Side-chain changes in a minibinder against a PPOX class F420-dependent enzyme

The starting design is a helical minibinder of 68 residues that lays its first two helices across strands and loops of a PPOX class F420-dependent enzyme from Actinomycetes. All structures and binding effects described here are computed, and none has been tested in the laboratory.

Target sequence: MPTPPLPPDAVELLRRPNPAVMATLRADGAPASAATWYLWQDDGRVLLNLDATRVRLGHLRRDPRVSLTVLDAESWYTHLTLVGRVVELREDHGLADIDRLSRHYGGQPYADRTSPRWSAVVEVERWHGWGEQRA

Starting binder: HLTPAERRREIDYRQMKAFFRMILIIAGGSRKEVLAQIEEFLADFGQPNEREILMEMYEKYFAENPNN

Modelled complex:
Amino acid sequence: MPTPPLPPDAVELLRRPNPAVMATLRADGAPASAATWYLWQDDGRVLLNLDATRVRLGHLRRDPRVSLTVLDAESWYTHLTLVGRVVELREDHGLADIDRLSRHYGGQPYADRTSPRWSAVVEVERWHGWGEQRA
Amino acid sequence: HLTPAERRREIDYRQMKAFFRMILIIAGGSRKEVLAQIEEFLADFGQPNEREILMEMYEKYFAENPNN
């Protein structure tokens, strides 16, 4: 798997509000997968955000390893996998991070203003593309 | 010519279709496992439009595939 920096075509895919799946590790080492929003940031890191009650948040607290597979919403043959680790885990005070994600995917702030949320910042260590992203 | 509201609806529908396809893949097509993945996604990111669209896709898919 190549290392960063990612080529421009991969970054353009990541900048769009595409569907993604995140994979984390359970306490017994088994993988867990869930559909998720993500935000590609200008520094090459990925912002994730979860409700405070998510089991996956507990996985990341114990083991920061994560992978994210992003599918091009327009072409099911095109996808990009990022393999990395959470380098920052923080409470999303004021819901600023979920609002950034919600505006990106849905064009408006997140509706639930009361449920606590946590942000995970992912540093990408390896990547792999398929289809138009093969490099 | 689409109105802004119609354009928003079309964009939301396409996004939920892509997420639904991804959920089918990770859940292995099982009705029970697909519903669990949808509920987890909606618990994290569900807004009224996304919830309505995604649940409609779920019901339609399994009406057409009743043995899964």
């Amino acid at each position: 798997m190549p290392t960063p920096p990612l080529p421009p075509d991969a970054v353009e895919l990541l900048r769009r509000p595409n569907p993604a799946v995140m994979a984390t590790l359970r306490a017994d080492g088994a993988p867990a997968s869930a559909a998720t929003w993500y935000l590609w940031q200008d520094d090459g890191r990925v912002l994730l955000n979860l409700d405070a009650t998510r089991v996956r948040l507990g996985h990341l607290r114990r083991d920061p390893r994560v992978s994210l597979t992003v599918l091009d919403a327009e072409s099911w043959y095109t996808h990009l996998t990022l393999v990395g680790r959470v380098v920052e885990l923080r409470e999303d005070h004021g819901l600023a991070d979920i609002d950034r994600l919600s505006r990106h995917y849905g064009g408006q702030p997140y509706a639930d203003r009361t449920s606590p949320r946590w942000s995970a910042v992912v540093e990408v260590e390896r990547w792999h593309g398929w289809g138009e992203q093969r490099a | 010519h689409l109105t802004p509201a119609e354009r928003r609806r079309e964009i939301d529908y396409r996004q939920m279709k892509a997420f639904f396809r991804m959920i089918l893949i990770i859940a292995g097509g099982s009705r029970k496992e697909v519903l669990a993945q949808i509920e987890e996604f909606l618990a994290d990111f569900g807004q009224p439009n996304e919830r309505e669209i995604l649940m409609e896709m779920y019901e339609k898919y399994f009406a057409e595939n009743p043995n899964n």

On helix 1, F19 nestles among target P19, A35, T36, W37 and Y105, while M22 and I26 cover the surface around target V21. Helix 2 sets F41 and F45 against target W37, and D44 forms salt bridges with target R54, R56 and R117. In the following loop, Q47 hydrogen bonds to target S102. Residues belong to the binder unless marked as the target's. Each step modifies the running best, initially the starting design, and is compared with it.

The first step, F19V, is predicted to impair binding. Phenylalanine reaches across a broad, largely nonpolar patch, whereas valine only grazes target P19. The short side chain probably leaves that space unfilled, so F19 stays.

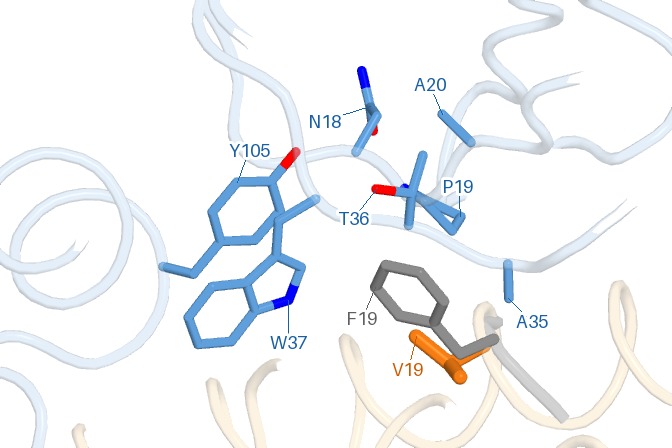
F19V beside target P19, A35, W37 and Y105, with the old side chain in gray, the new one in orange and target residues in blue. These views use one predicted model apiece and draw its polar contacts as dashes; the text follows the consensus of the predictions, so the two can differ.

I26F+E40F+Q47D scores far below the starting design. It alters the packing against target V21 and A34, removes the acid paired with target R56, and shortens and charges the partner of target S102. The binder can no longer be placed reliably, so the cause is unresolved.

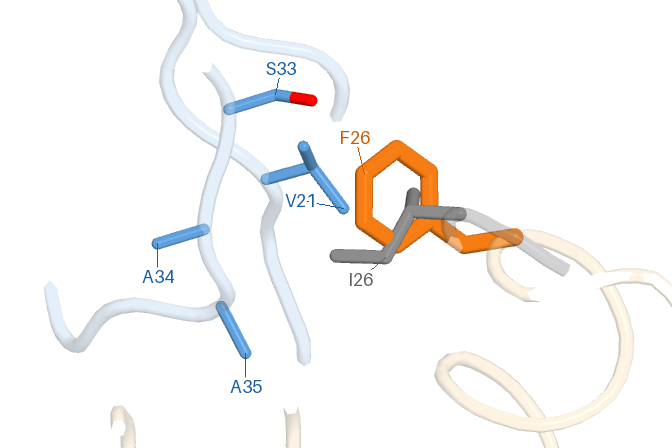
I26F near target V21, S33, A34 and A35.

M22F is predicted to destabilize the complex. The ring meets target P19, A20, V21 and L71, just as methionine does, and Q15 gains contact with target Y105. These contacts do not explain the loss, though a rigid, bulky ring may fit less easily here.

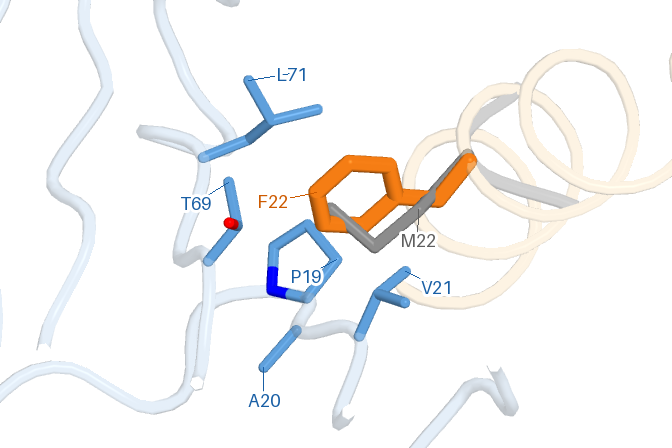
M22F among target P19, A20, V21 and L71.

With I26S, the design scores below the running best. Isoleucine covers target V21 and A34, while serine makes no lasting contact. This nonpolar strand surface seems poorly served by a small polar group.

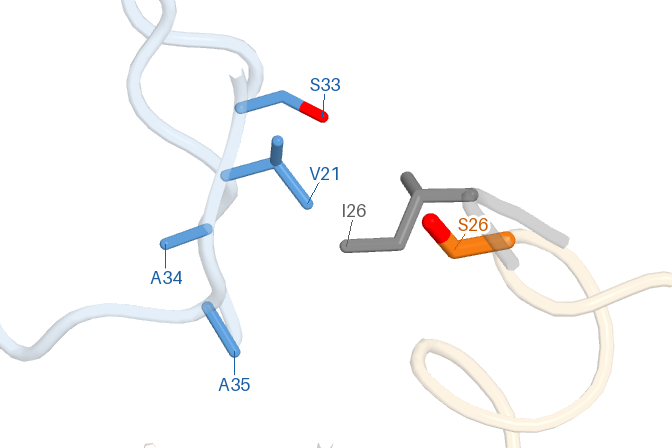
I26S beside target V21 and A34.

Q15N+F41R+Q47M is predicted to impair binding severely. It shortens Q15, puts a charge where F41 lies against target A35 and W37, and takes away the hydrogen-bonding amide of Q47. Any of these could be costly, but the modeled arrangement is too uncertain to show new contacts.

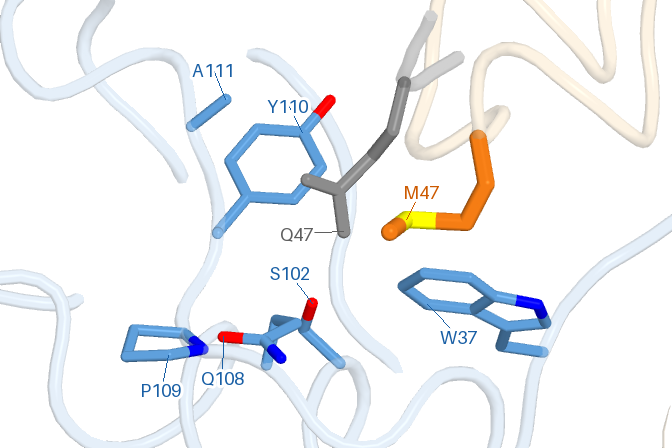
Q47M near target S102, Y110 and A111.

R8Q scores far above the starting design. Glutamine keeps arginine's hydrogen bond to the backbone of target G106, and also bonds to and rests against target Q108. Nearby, I11 meets target G106 and Q15 engages target W37, although I26 loses target A34 and D44 loses its salt bridge to target R54. The shorter, neutral side chain may let this end of helix 1 settle more closely. R8Q is carried forward.

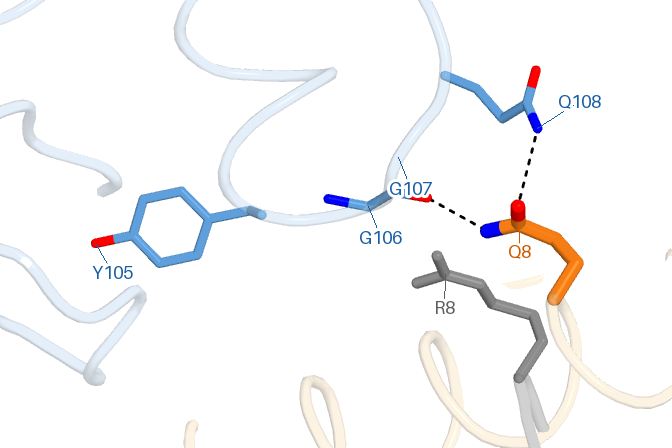
R8Q beside target G106 and Q108.

R14V is predicted to impair binding. Arginine only brushes target E74, and valine has no steady partner, so direct contact explains little. The cost may be indirect, since neighboring Q15 loses its hold on target W37 and the backbone of target Y105.

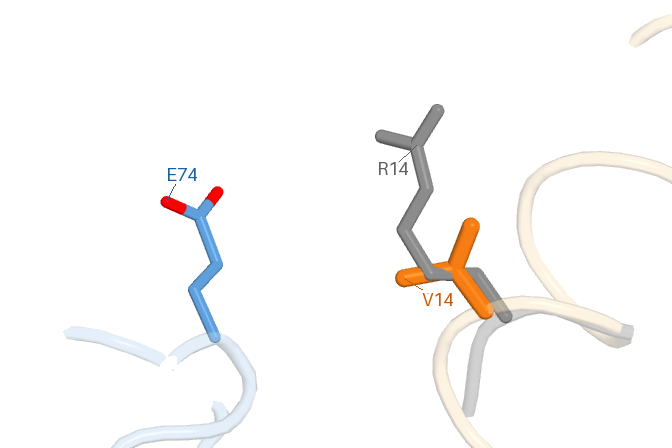
R14V near target E74.

M22A+S30D+G46P scores below the running best. Alanine gives up most of methionine's packing, position 30 stays clear of the target, and proline gains contact with target Y110. Q8 and I11 also lose interactions with target G106, suggesting a shift in helix 1 that cannot be assigned to any one change.

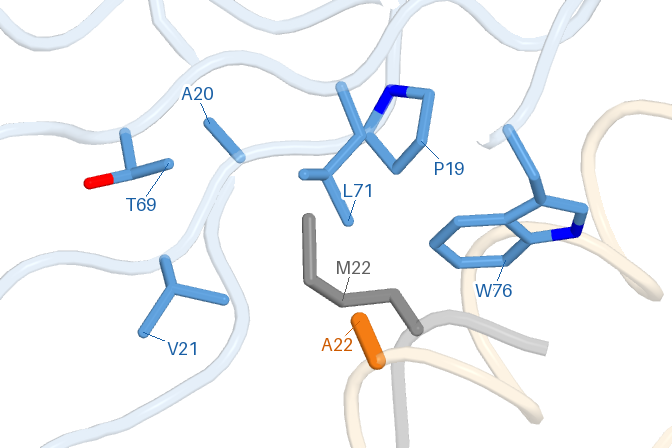
M22A near target P19, V21, L71 and W76.

R21Y is predicted to destabilize the complex. Both side chains lie against target W76, so the contacts offer no clear reason. Arginine's positive charge may suit the tryptophan ring better than another aromatic does.

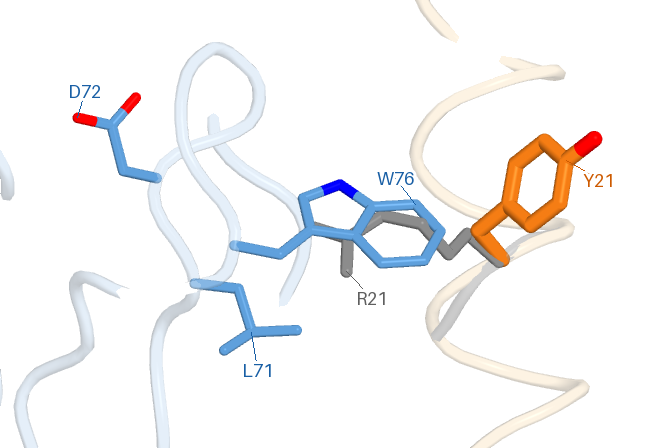
R21Y beside target L71, D72 and W76.

At the same position, R21L scores below the running best. Leucine loses target W76 altogether, while I11 leaves target G106 and Q15 leaves target W37. Together with the tyrosine result, this suggests that hydrophobicity cannot replace arginine's reach and charge.

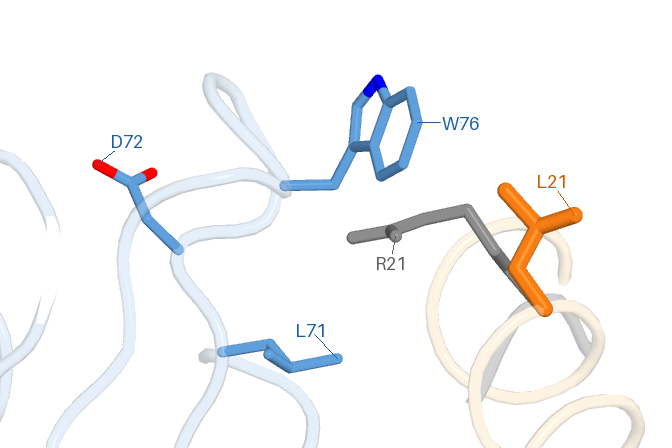
R21L beside target L71, D72 and W76.

M22A+Q37R+M57L is predicted to improve binding and becomes the running best. Alanine only skims the patch that methionine covers, R37 keeps glutamine's hydrogen bond to the backbone of target S33, and position 57 on helix 3 remains off the interface. Elsewhere, R21 bonds to the backbone of target D72, I26 regains target A34, and Q15 trades its bonds to target W37 and Y105 for one to the backbone of target P17. A modest reseating of the binder may be responsible. M22A has now appeared in both a loss and a gain, and none of these three changes can take the credit alone.

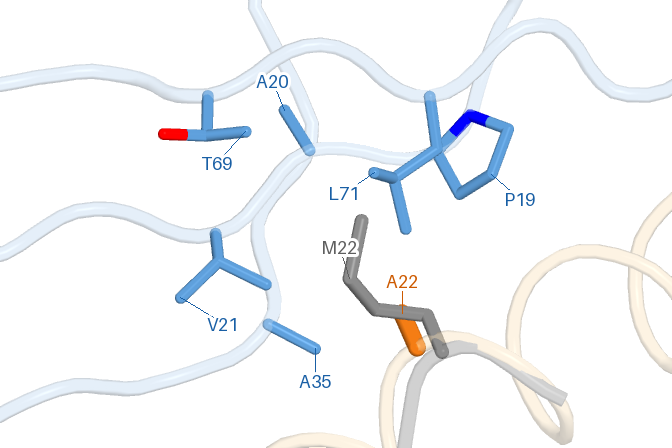
M22A among target P19, V21, A35 and L71.

Q47V scores below this new running best. Glutamine lies against target Y110 and hydrogen bonds to target S102 and the backbone of target P109 and A111. Valine just reaches target A111 and has no polar group to replace those bonds, which likely accounts for the drop.

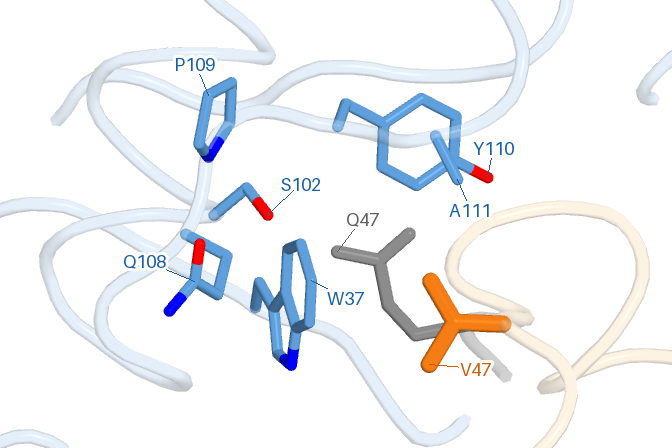
Q47V near target S102, P109, Y110 and A111.

I26Y+A43V+D44P is predicted to destabilize the complex greatly. Tyrosine adds contact with target S33 and a bond to the backbone of target A35, while position 43 remains marginal. Proline, however, forfeits aspartate's salt bridges to target R56 and R117 and its bond to the backbone of target D51, and may strain helix 2. D44P is the likeliest cause, though it is not tested alone.

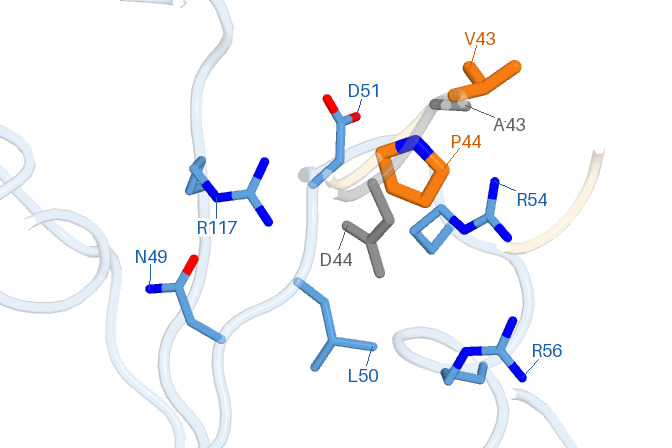
D44P and A43V near target D51, R54, R56 and R117.

I11V+R21V+Q47V scores far below the running best. It shortens the side chains that reach target G106, target D72 and W76, and target S102, respectively. No dependable bound arrangement emerges. Q47V is already unfavorable by itself, and the other changes probably add to the damage.

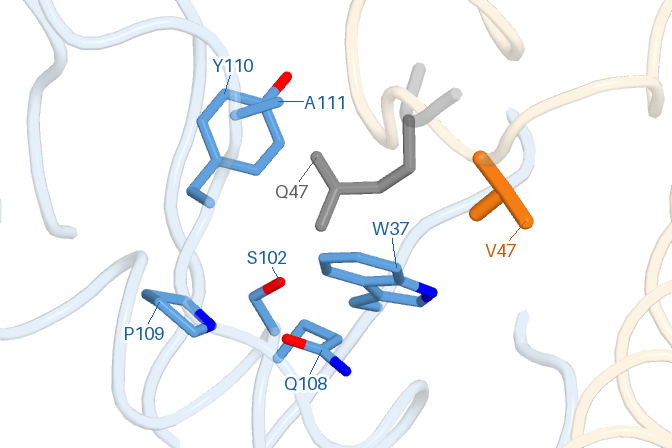
Q47V beside target S102, Y110 and A111.

I23M is predicted to impair binding. Either residue makes only glancing contact with target A35, and no other contact shifts, leaving the result unexplained.

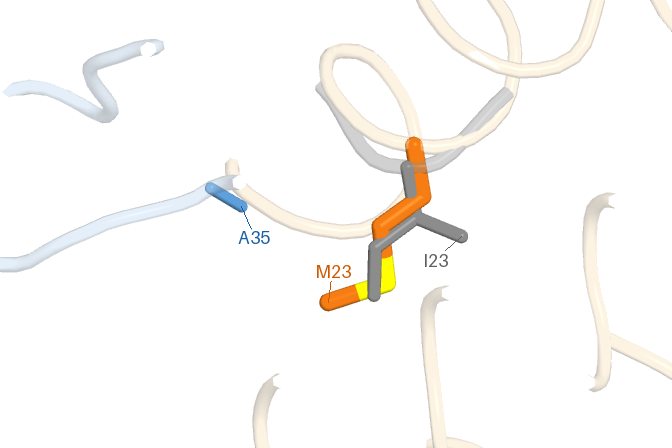
I23M next to target A35.

R14E+F19I+R21K scores below the running best. Position 14 remains out of contact. Isoleucine keeps target P19 and A35 but loses target T36, W37 and Y105, and lysine rests on target W76 without arginine's bonds to the target backbone. The result echoes F19V, although the changes cannot be separated here.

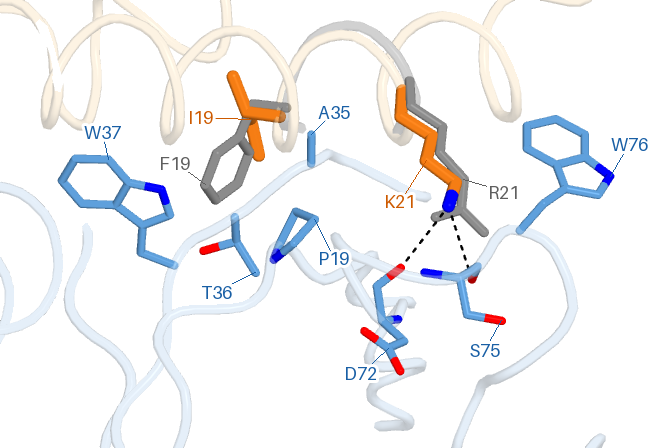
F19I and R21K with target P19, A35, W37, D72 and W76.

Q47I is predicted to impair binding sharply. Isoleucine settles against target W37 and abandons glutamine's hydrogen bonds, while Q8 loses its bond to target Q108 and D44 its salt bridge to target R117. As with valine, a nonpolar side chain seems a poor substitute for the amide.

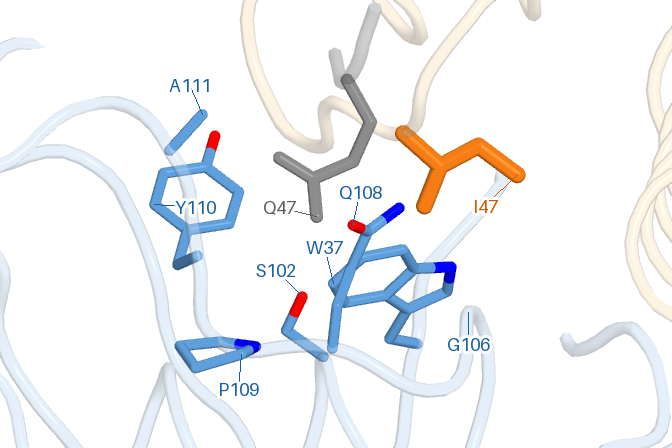
Q47I near target W37, S102, Y110 and A111.

E50Y is predicted to stabilize the complex and is carried forward. From helix 3, glutamate scarcely reaches target W37, whereas tyrosine packs against it, with no other contacts changing. An aromatic ring is plausibly a better neighbor for this tryptophan than a carboxylate is.

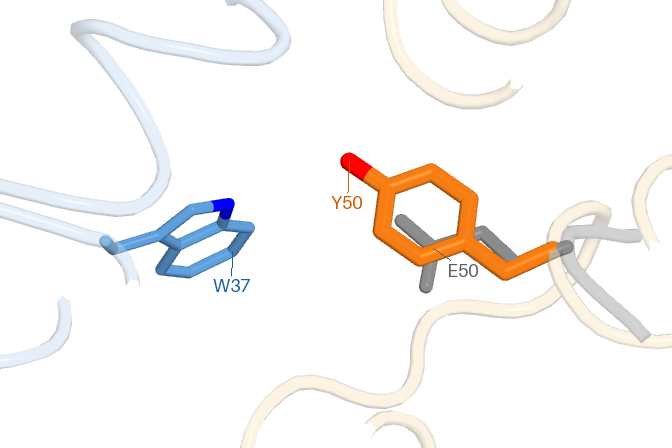
E50Y next to target W37.

I25L scores about level with the running best. Light contact with target L71 gives way to packing against target W76, with no evident net benefit, and I25 is retained.

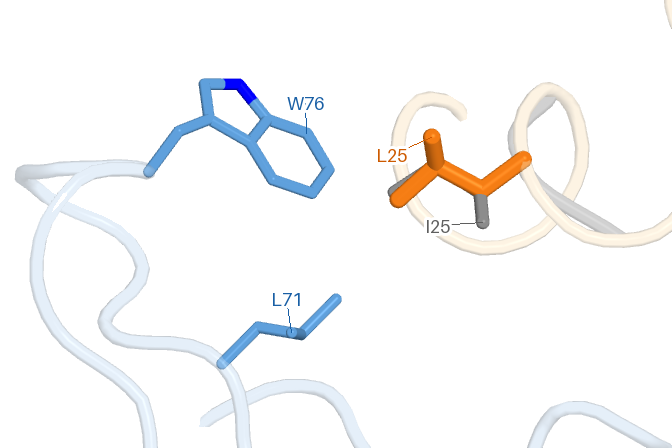
I25L near target L71 and W76.

The best design overall carries R8Q+M22A+Q37R+E50Y+M57L. It scores far above the starting design, and its interface is modeled with confidence.

Final binder: HLTPAERQREIDYRQMKAFFRAILIIAGGSRKEVLARIEEFLADFGQPNYREILMELYEKYFAENPNN

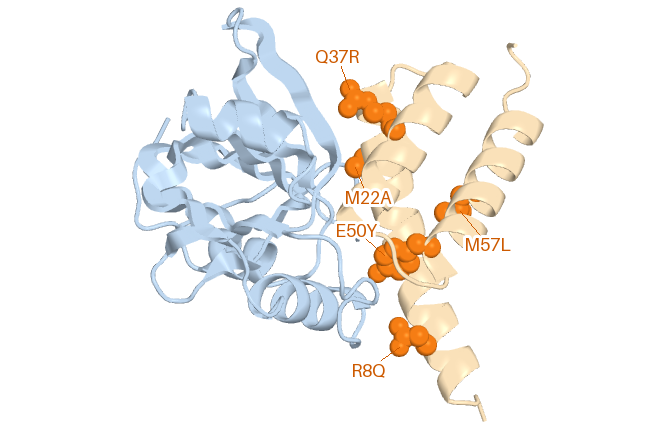
The whole final complex, with the target in pale blue, the binder in pale orange and side chains that differ from the start as orange spheres.

For this target, the predictions favor a nonpolar center flanked by well-placed polar groups. In the center, they favor a large aromatic at position 19, a hydrophobic side chain such as isoleucine at 26 over target V21 and A34, and tyrosine at 50 against target W37. F41 and F45 complete this surface, though neither is varied alone. Around it, they favor glutamine at 8 for target G106 and Q108, arginine at 21 beside target W76, and glutamine at 47 for target S102 and the nearby loop backbone. Aspartate at 44 also appears important, facing target R56 and R117. A22, R37 and L57 are supported only as a set.

The predictions argue against shrinking positions 19 or 26, placing phenylalanine at 22, replacing R21 or Q47 with hydrophobic residues and, less certainly, putting a charge at 41 or proline at 44. Even R14 and I23, which hardly meet the target, are predicted to serve better than the replacements tried.